The target is a protein from Bdellovibrionota that contains a formamidopyrimidine-DNA glycosylase catalytic domain; the sequence here may be just one domain of it. The site is a largely hydrophobic patch formed by its first strand, neighbouring strands and an adjacent loop. The binder is a 125-residue nanobody. All structures and binding effects here are computed by a model, and none is measured.

Target sequence: MKTVIIVSKCSRIIKLNSTEDWFEFHFKGVCAGEALRKVRLKGRKDFNIRLGEEYLMFVSLISCAGGVFTGEILKLKALAECWDRS

Starting nanobody: QVQLVESGGGSVQAGGSLRLSCAASGTTSIIKSYGWFRQAPGKEREGVAALLIKTGVTYYADSVKGRFTVSLDNAKNTVYLQMNSLKPEDTALYYCAASSGDGISLEVQGIYNYWGQGTQVTVSA

This is the structural model for those sequences.
């Protein structure tokens, strides 16, 4: 299993099935020498990922080709959780 | 347009310590993360330690946890690898790597777009 730790903001939520969605994230970087056009991560709905929110994510790599990083979110932490919510 | 230059390698007896340095130059403001990798003869390059600048998160290979520490002096654009309790198994060419993206990995080396030429570490029994 190949793990990447990513920090990024959620930019899009795309329905997948009853328990999971695809999430797209703002991310500037490279993979295998190519600039990334898109980061797309599969994640459980109960992670409660919200548009515009920033997360620290542990991700397993599914593929990285054609400017697309595709992975699965194993666990995450909202960066806003490092601040008191009031 | 980033260049990375490692230094601090050398020969040491088992149980000893070394501190590696990686000086970044060029357009260093684009760097978001650093990684340390190593390659022993006849083996594939493996991740040792990594640091994500934005959050300060560090990540270590199990084989070096508790013995190695990655740290950053961002004002000097220099990342360090403090290596304590060195073992013969730590003998390798050590590479510094950097990424323009907010991510780190010890396994997905393709996320790093800048690499140094390496510095040799030799640990004798």

Residues are numbered sequentially along each chain, without an antibody numbering scheme. The nanobody's CDR3 loop pairs backbone to backbone with target Ile5, Val7 and Ala32. Its CDR2 loop rests on target Ile5, Val7 and Leu56, and binder Lys54 forms a salt bridge with target Glu54. Each mutant is compared with the parent sequence, meaning the best design so far.

Binder Gly101, in CDR3, only grazes target Phe27, Lys28 and Gly29. Is the G101F mutant worth synthesizing for tighter binding? No, it is predicted to bind worse. The ring lies against target Ile6 and Leu36 instead, so accommodating it may require the loop to rearrange.

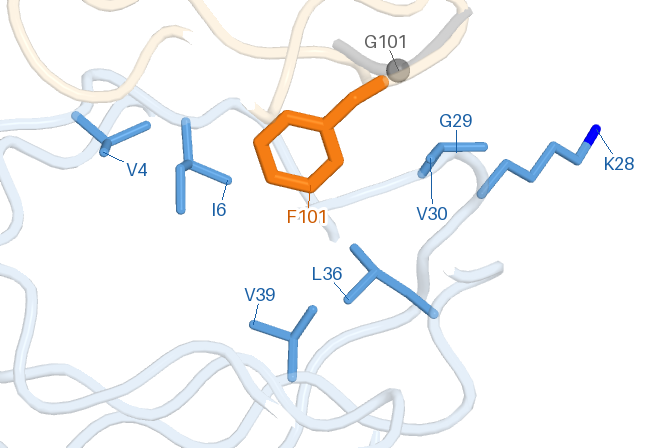
G101F near target Ile6 and Leu36, with the old side chain gray, the new one orange and target residues blue. Only one of the repeated predictions is pictured each time, with dashes for its possible hydrogen bonds; the description keeps to bonds found in a majority of the models.

What does G101D, which puts an acid at that same lightly touching position, do to the interaction? It loosens it, in the model. Asp101 meets target Phe27 and Lys28 and hydrogen-bonds to the Gly29 backbone. However, binder Leu52 and Val108 lose packing, and Gly110 loses its backbone bond to target Ala32. The local gain seems to disturb the wider fit.

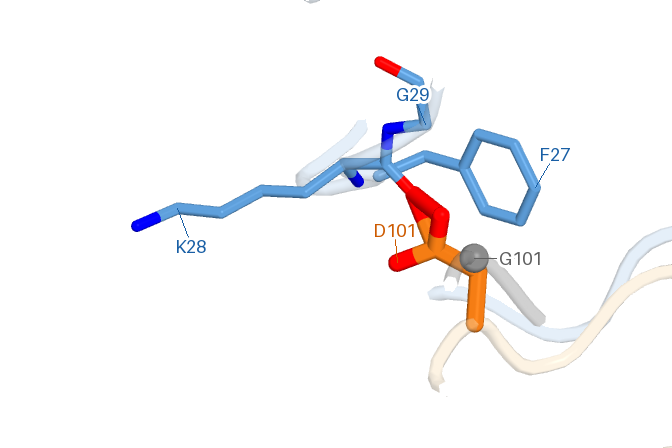
G101D with target Phe27, Lys28 and Gly29.

Binder Asn113, in CDR3, rests on target Val30. How does predicted affinity change with N113S? It holds steady. The shorter serine only brushes Val30, suggesting that this contact contributes little.

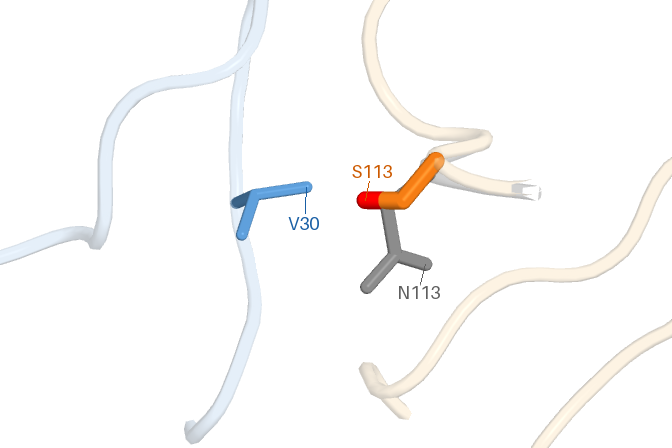
N113S with target Val30.

Binder Tyr59, in CDR2, lies against target Ile5. Could Y59F boost binding? No, predicted binding stays level. Phenylalanine keeps the Ile5 contact, so the hydroxyl appears dispensable.

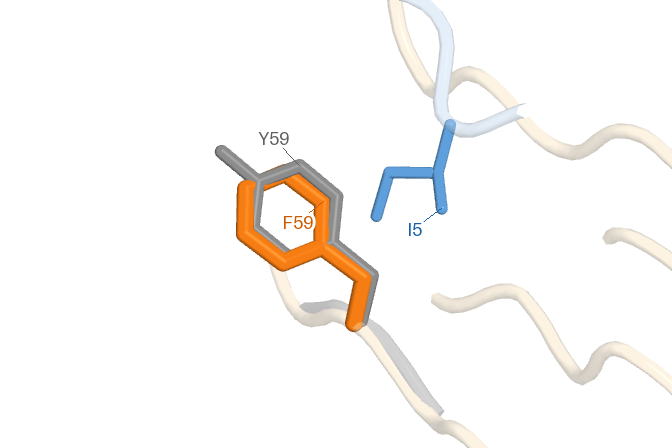
Y59F with target Ile5.

Binder Ser105, in CDR3, hydrogen-bonds to the backbone of target Thr3 and sits against Val4. Might the S105K mutant be expected to bind more poorly? Yes, far poorer binding is expected. The model cannot place this mutant reliably, so its contacts are unknown. A long, charged lysine plausibly fails to fit where serine makes a short-range bond.

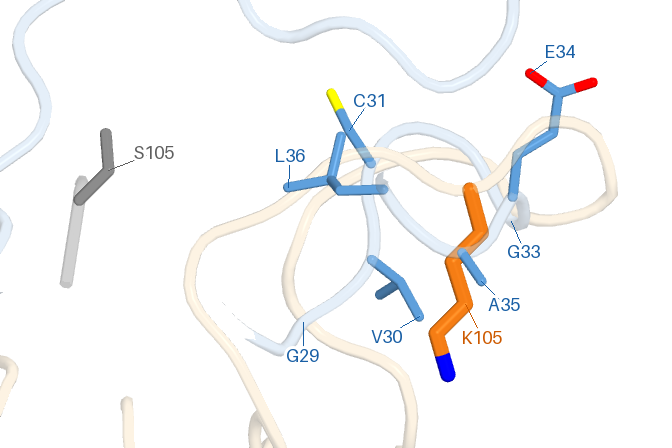
S105K overlaid on the parent's pose, near target Val30, Cys31 and Leu36.

Binder Val57, in CDR2, touches target Leu56. Is the V57F mutant predicted to bind worse than the parent sequence? No, it is predicted to bind better. The ring spans target Ile5, Leu56 and Phe58, and binder Thr55 gains contact with target Leu79. A larger nonpolar side chain probably covers this greasy surface more fully. V57F joins the parent sequence.

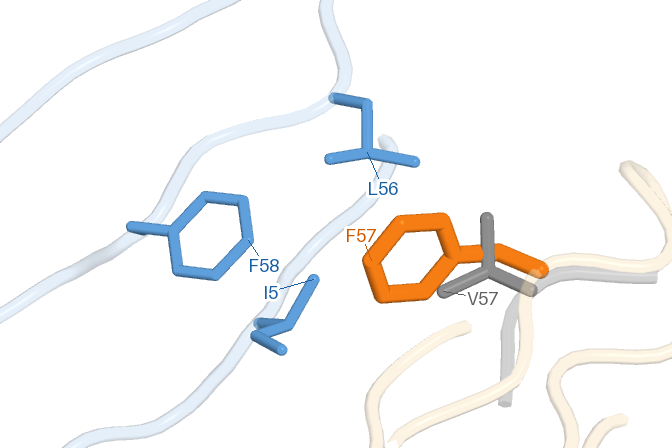
V57F with target Ile5, Leu56 and Phe58.

Binder Phe57 now covers target Ile5, Leu56 and Phe58. Is F57Q worth making? No, the prediction is weaker binding. Glutamine keeps only Leu56, and new packing by binder Lys54 and Thr55 does not compensate. A polar amide is probably a poor match for this hydrophobic patch.

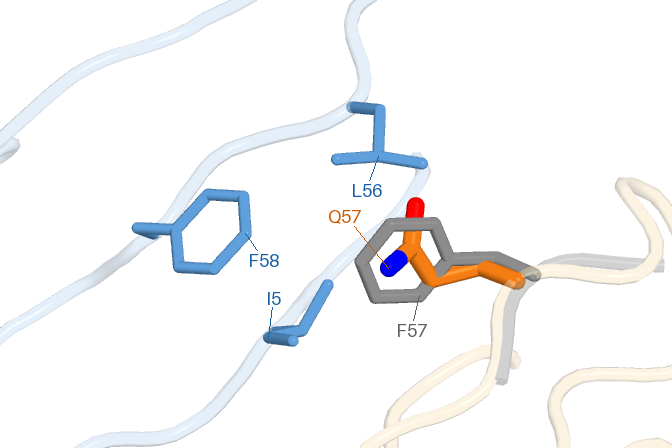
F57Q with target Ile5, Leu56 and Phe58.

Binder Gly110, in CDR3, shares a backbone hydrogen bond with target Ala32. What does G110E do to the modelled interaction? Nothing notable; it holds. Glutamate keeps that bond and adds packing on target Cys31 and Ala32. There seems to be room for a side chain here, but little reward for this one.

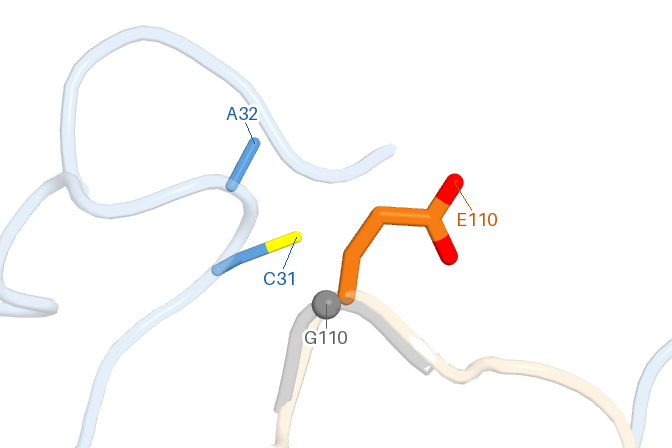
G110E with target Cys31 and Ala32.

Binder Gly101 still skims target Phe27, Lys28 and Gly29. What happens to predicted affinity with G101R? It falls sharply. Arginine presses on all three and bonds to the Lys28 backbone, while binder Ile111 reaches target Phe27. Yet binder Val108, Gly110 and Asn113 lose their holds on target Leu61, Ala32 and Val30, respectively. The added bulk probably displaces the later part of CDR3.

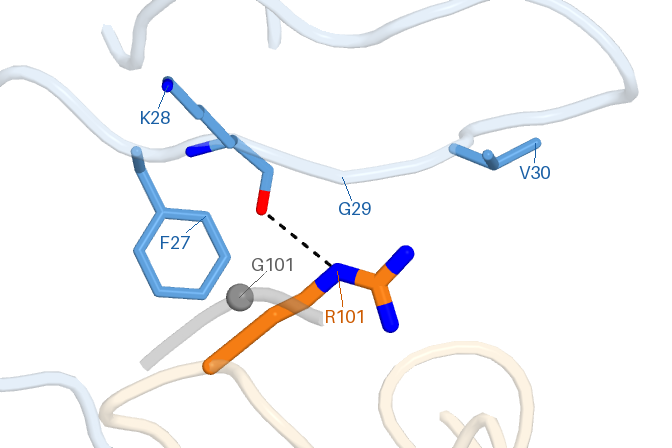
G101R with target Phe27, Lys28, Gly29 and Val30.

Binder Asp102, in CDR3, lies against target Val7 and pairs with its backbone. Could D102V strengthen binding? No, it is predicted to reduce binding greatly. Valine contacts target Ile6 and Leu36, and its backbone bonds to target Lys28 instead of Val7. A side-chain swap can evidently redirect the backbone, and losing the strand pairing is the likely cost.

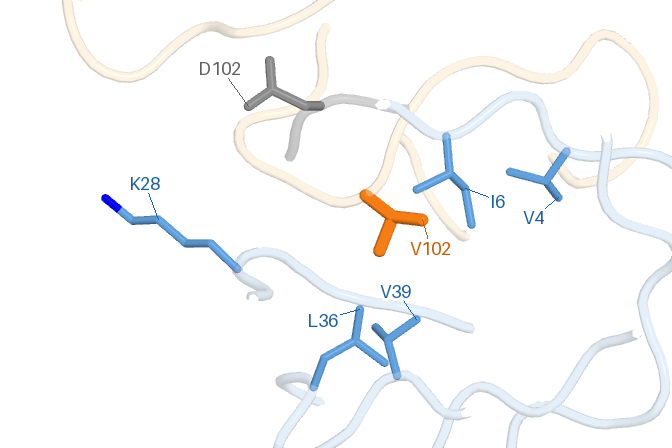
D102V near target Ile6, Lys28 and Leu36, with the parent overlaid on the mutant's pose.

Might G101Y, replacing the glycine's faint contact with target Phe27 to Gly29, be expected to weaken binding? Yes, much poorer binding is expected. Tyrosine lies on target Lys28, Gly29 and Val30, but the same three contacts disappear as with arginine, again suggesting a displaced loop.

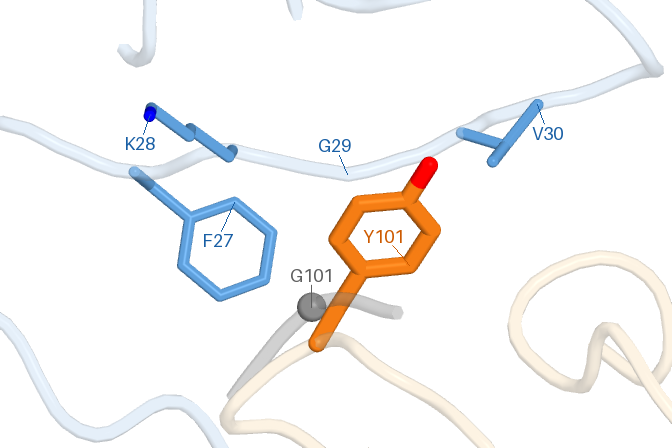
G101Y with target Phe27, Lys28, Gly29 and Val30.

Binder Gly101 grazes the same target loop with Phe57 present as it did at the start. Is G101F worse than the parent sequence in this setting? Yes, predicted binding is worse. The ring again goes to target Ile6 and Leu36. Aromatic, acidic and basic replacements all fare badly, so the loop probably needs glycine's small size or backbone freedom.

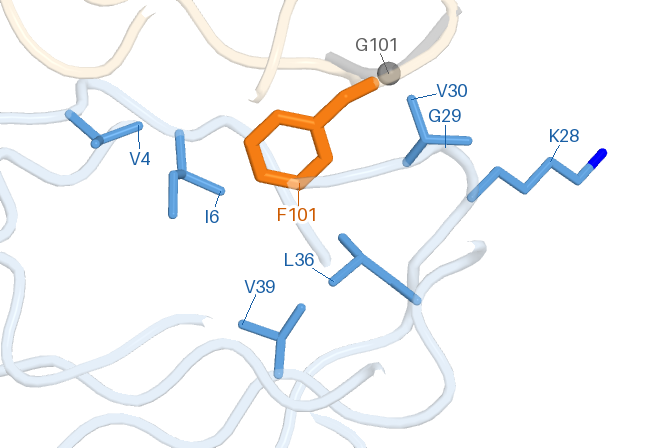
G101F in the Phe57 background, near target Ile6 and Leu36.

Is F57L, which replaces the binder's ring over target Ile5, Leu56 and Phe58, worth synthesizing? Probably not; predicted binding looks unchanged. Leucine retains only Ile5, while binder Lys54 gains packing on target Val7. Since valine and glutamine both trail phenylalanine, what matters may be a nonpolar side chain long enough to reach Ile5. Phe57 stays.

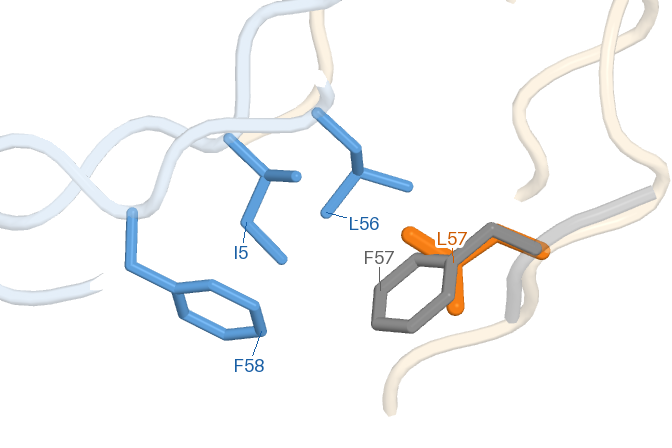
F57L with target Ile5, Leu56 and Phe58.

Binder Ser100, in CDR3, makes only glancing contact with target Lys28 and Gly29. What does S100T do to the interaction? In the model, nothing notable. Threonine touches the same pair just as lightly, so its extra methyl group apparently finds little to bury.

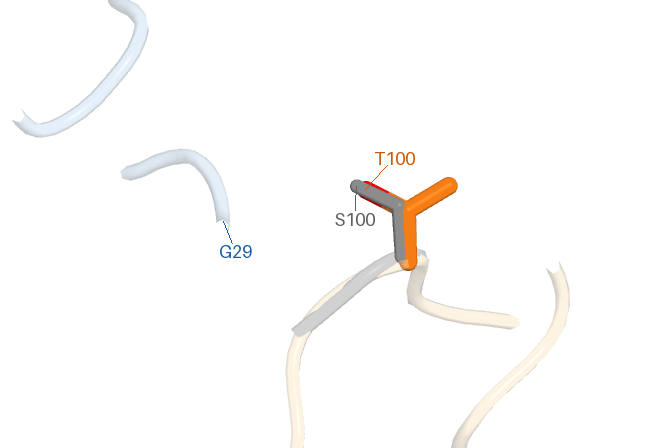
S100T with target Gly29.

Binder Gly103, in CDR3, brushes target Ile5, Ile6 and Phe27. How does predicted affinity respond to G103I? It rises. Isoleucine nestles against target Val4, Ile6 and Phe27, probably filling a hydrophobic space that glycine leaves empty. Its branched side chain also suits an extended strand. G103I joins V57F in the parent sequence.

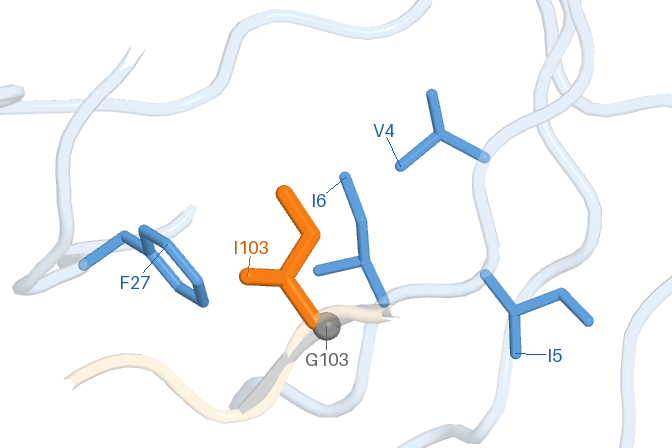
G103I with target Val4, Ile5, Ile6 and Phe27.

Binder Tyr112, in CDR3, has just a light contact with target Val30. Could Y112Q boost binding? No, predicted binding drops steeply. Glutamine makes no lasting target contact, and the nanobody shifts. Binder Glu107 loses its bond to target Thr3, and binder Val108 leaves target Lys2 and Val4. The tyrosine's slight contact does not explain this; it may brace CDR3 from within.

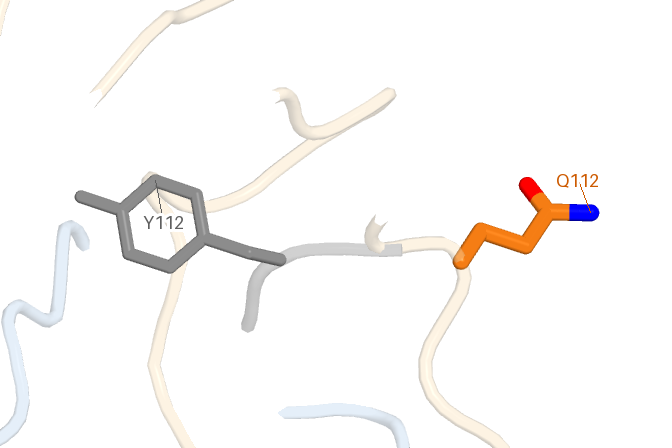
Y112Q with the parent overlaid on the mutant's pose and no target residue near enough to draw.

Might Y112K, another swap of the tyrosine that skims target Val30, be expected to bind more poorly? Yes, far more poorly by prediction. No dependable binding pose emerges. Two flexible, polar replacements both falter, which fits a structural role for the ring without proving one.

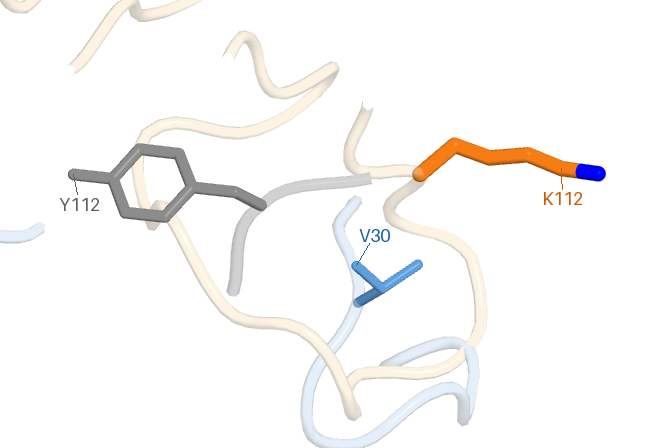
Y112K overlaid on the parent's pose, with target Val30.

In the current parent sequence, binder Leu52 of CDR2 sits only loosely against target Ile5, Val7 and Leu56. Is the L52V mutant worse at binding? No, the two are predicted to be comparable. Valine just brushes target Val7, and binder Thr55 now packs there, perhaps making up for a small loss.

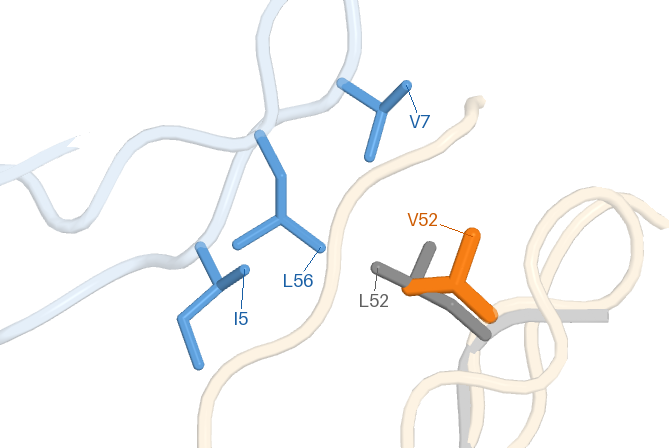
L52V with target Ile5, Val7 and Leu56.

Binder Gly56, in CDR2, has no consistent contact with the target. Is G56F worth synthesizing? Probably not; computed binding looks unchanged. The ring finds no stable partner either, presumably because this position faces away from the interface.

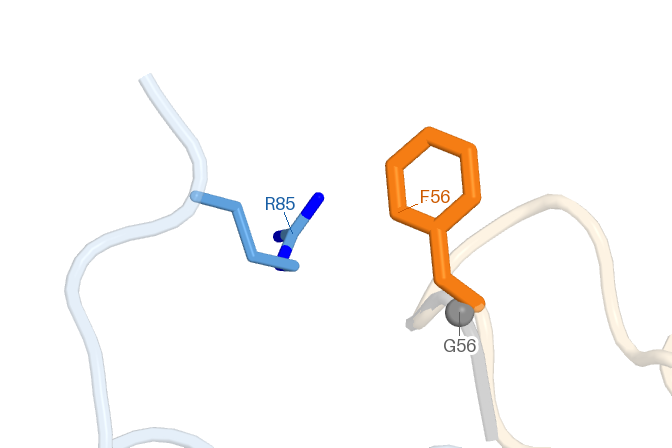
G56F with target Arg85.

The best design overall carries V57F and G103I, and it is predicted to bind far better than the starting nanobody, with a confidently modelled interface.

Final nanobody: QVQLVESGGGSVQAGGSLRLSCAASGTTSIIKSYGWFRQAPGKEREGVAALLIKTGFTYYADSVKGRFTVSLDNAKNTVYLQMNSLKPEDTALYYCAASSGDIISLEVQGIYNYWGQGTQVTVSA

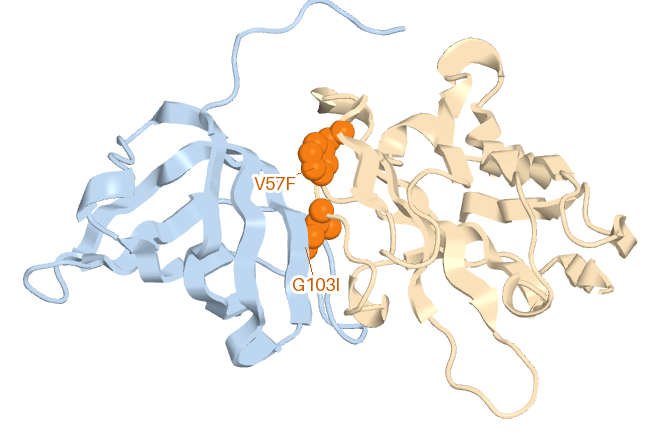
The final complex, with the target pale blue, the binder pale orange and the changed side chains as orange spheres.

The predictions favor a binder that pairs with the target's first strand and covers the hydrophobic surface on both sides of it. Binder Asp102 and Ile104 supply backbone bonds to target Val7 and Ile5, while Ser105 and Glu107 bond to the backbone of target Thr3. Binder Val108 covers target Lys2, Val4 and Leu61, Gly110 bonds to target Ala32, and Lys54 keeps its salt bridge. Of these, positions 104, 107, 108 and 54 are untested by swaps.

The favored additions are both nonpolar: isoleucine at binder position 103, against target Val4, Ile6 and Phe27, and phenylalanine or leucine at binder position 57, reaching target Ile5. Binder positions 52, 56, 59, 100, 110 and 113 each tolerate the one swap tried, without predicted gain.

The predictions also favor keeping the binder's Gly101, Asp102, Ser105 and Tyr112. They argue against bulk or charge at 101, valine at 102, lysine at 105, a flexible polar residue at 112 and glutamine at 57. New contacts appear to pay off only when CDR3 keeps its existing fit, and a residue that hardly meets the target may still be what holds that fit together.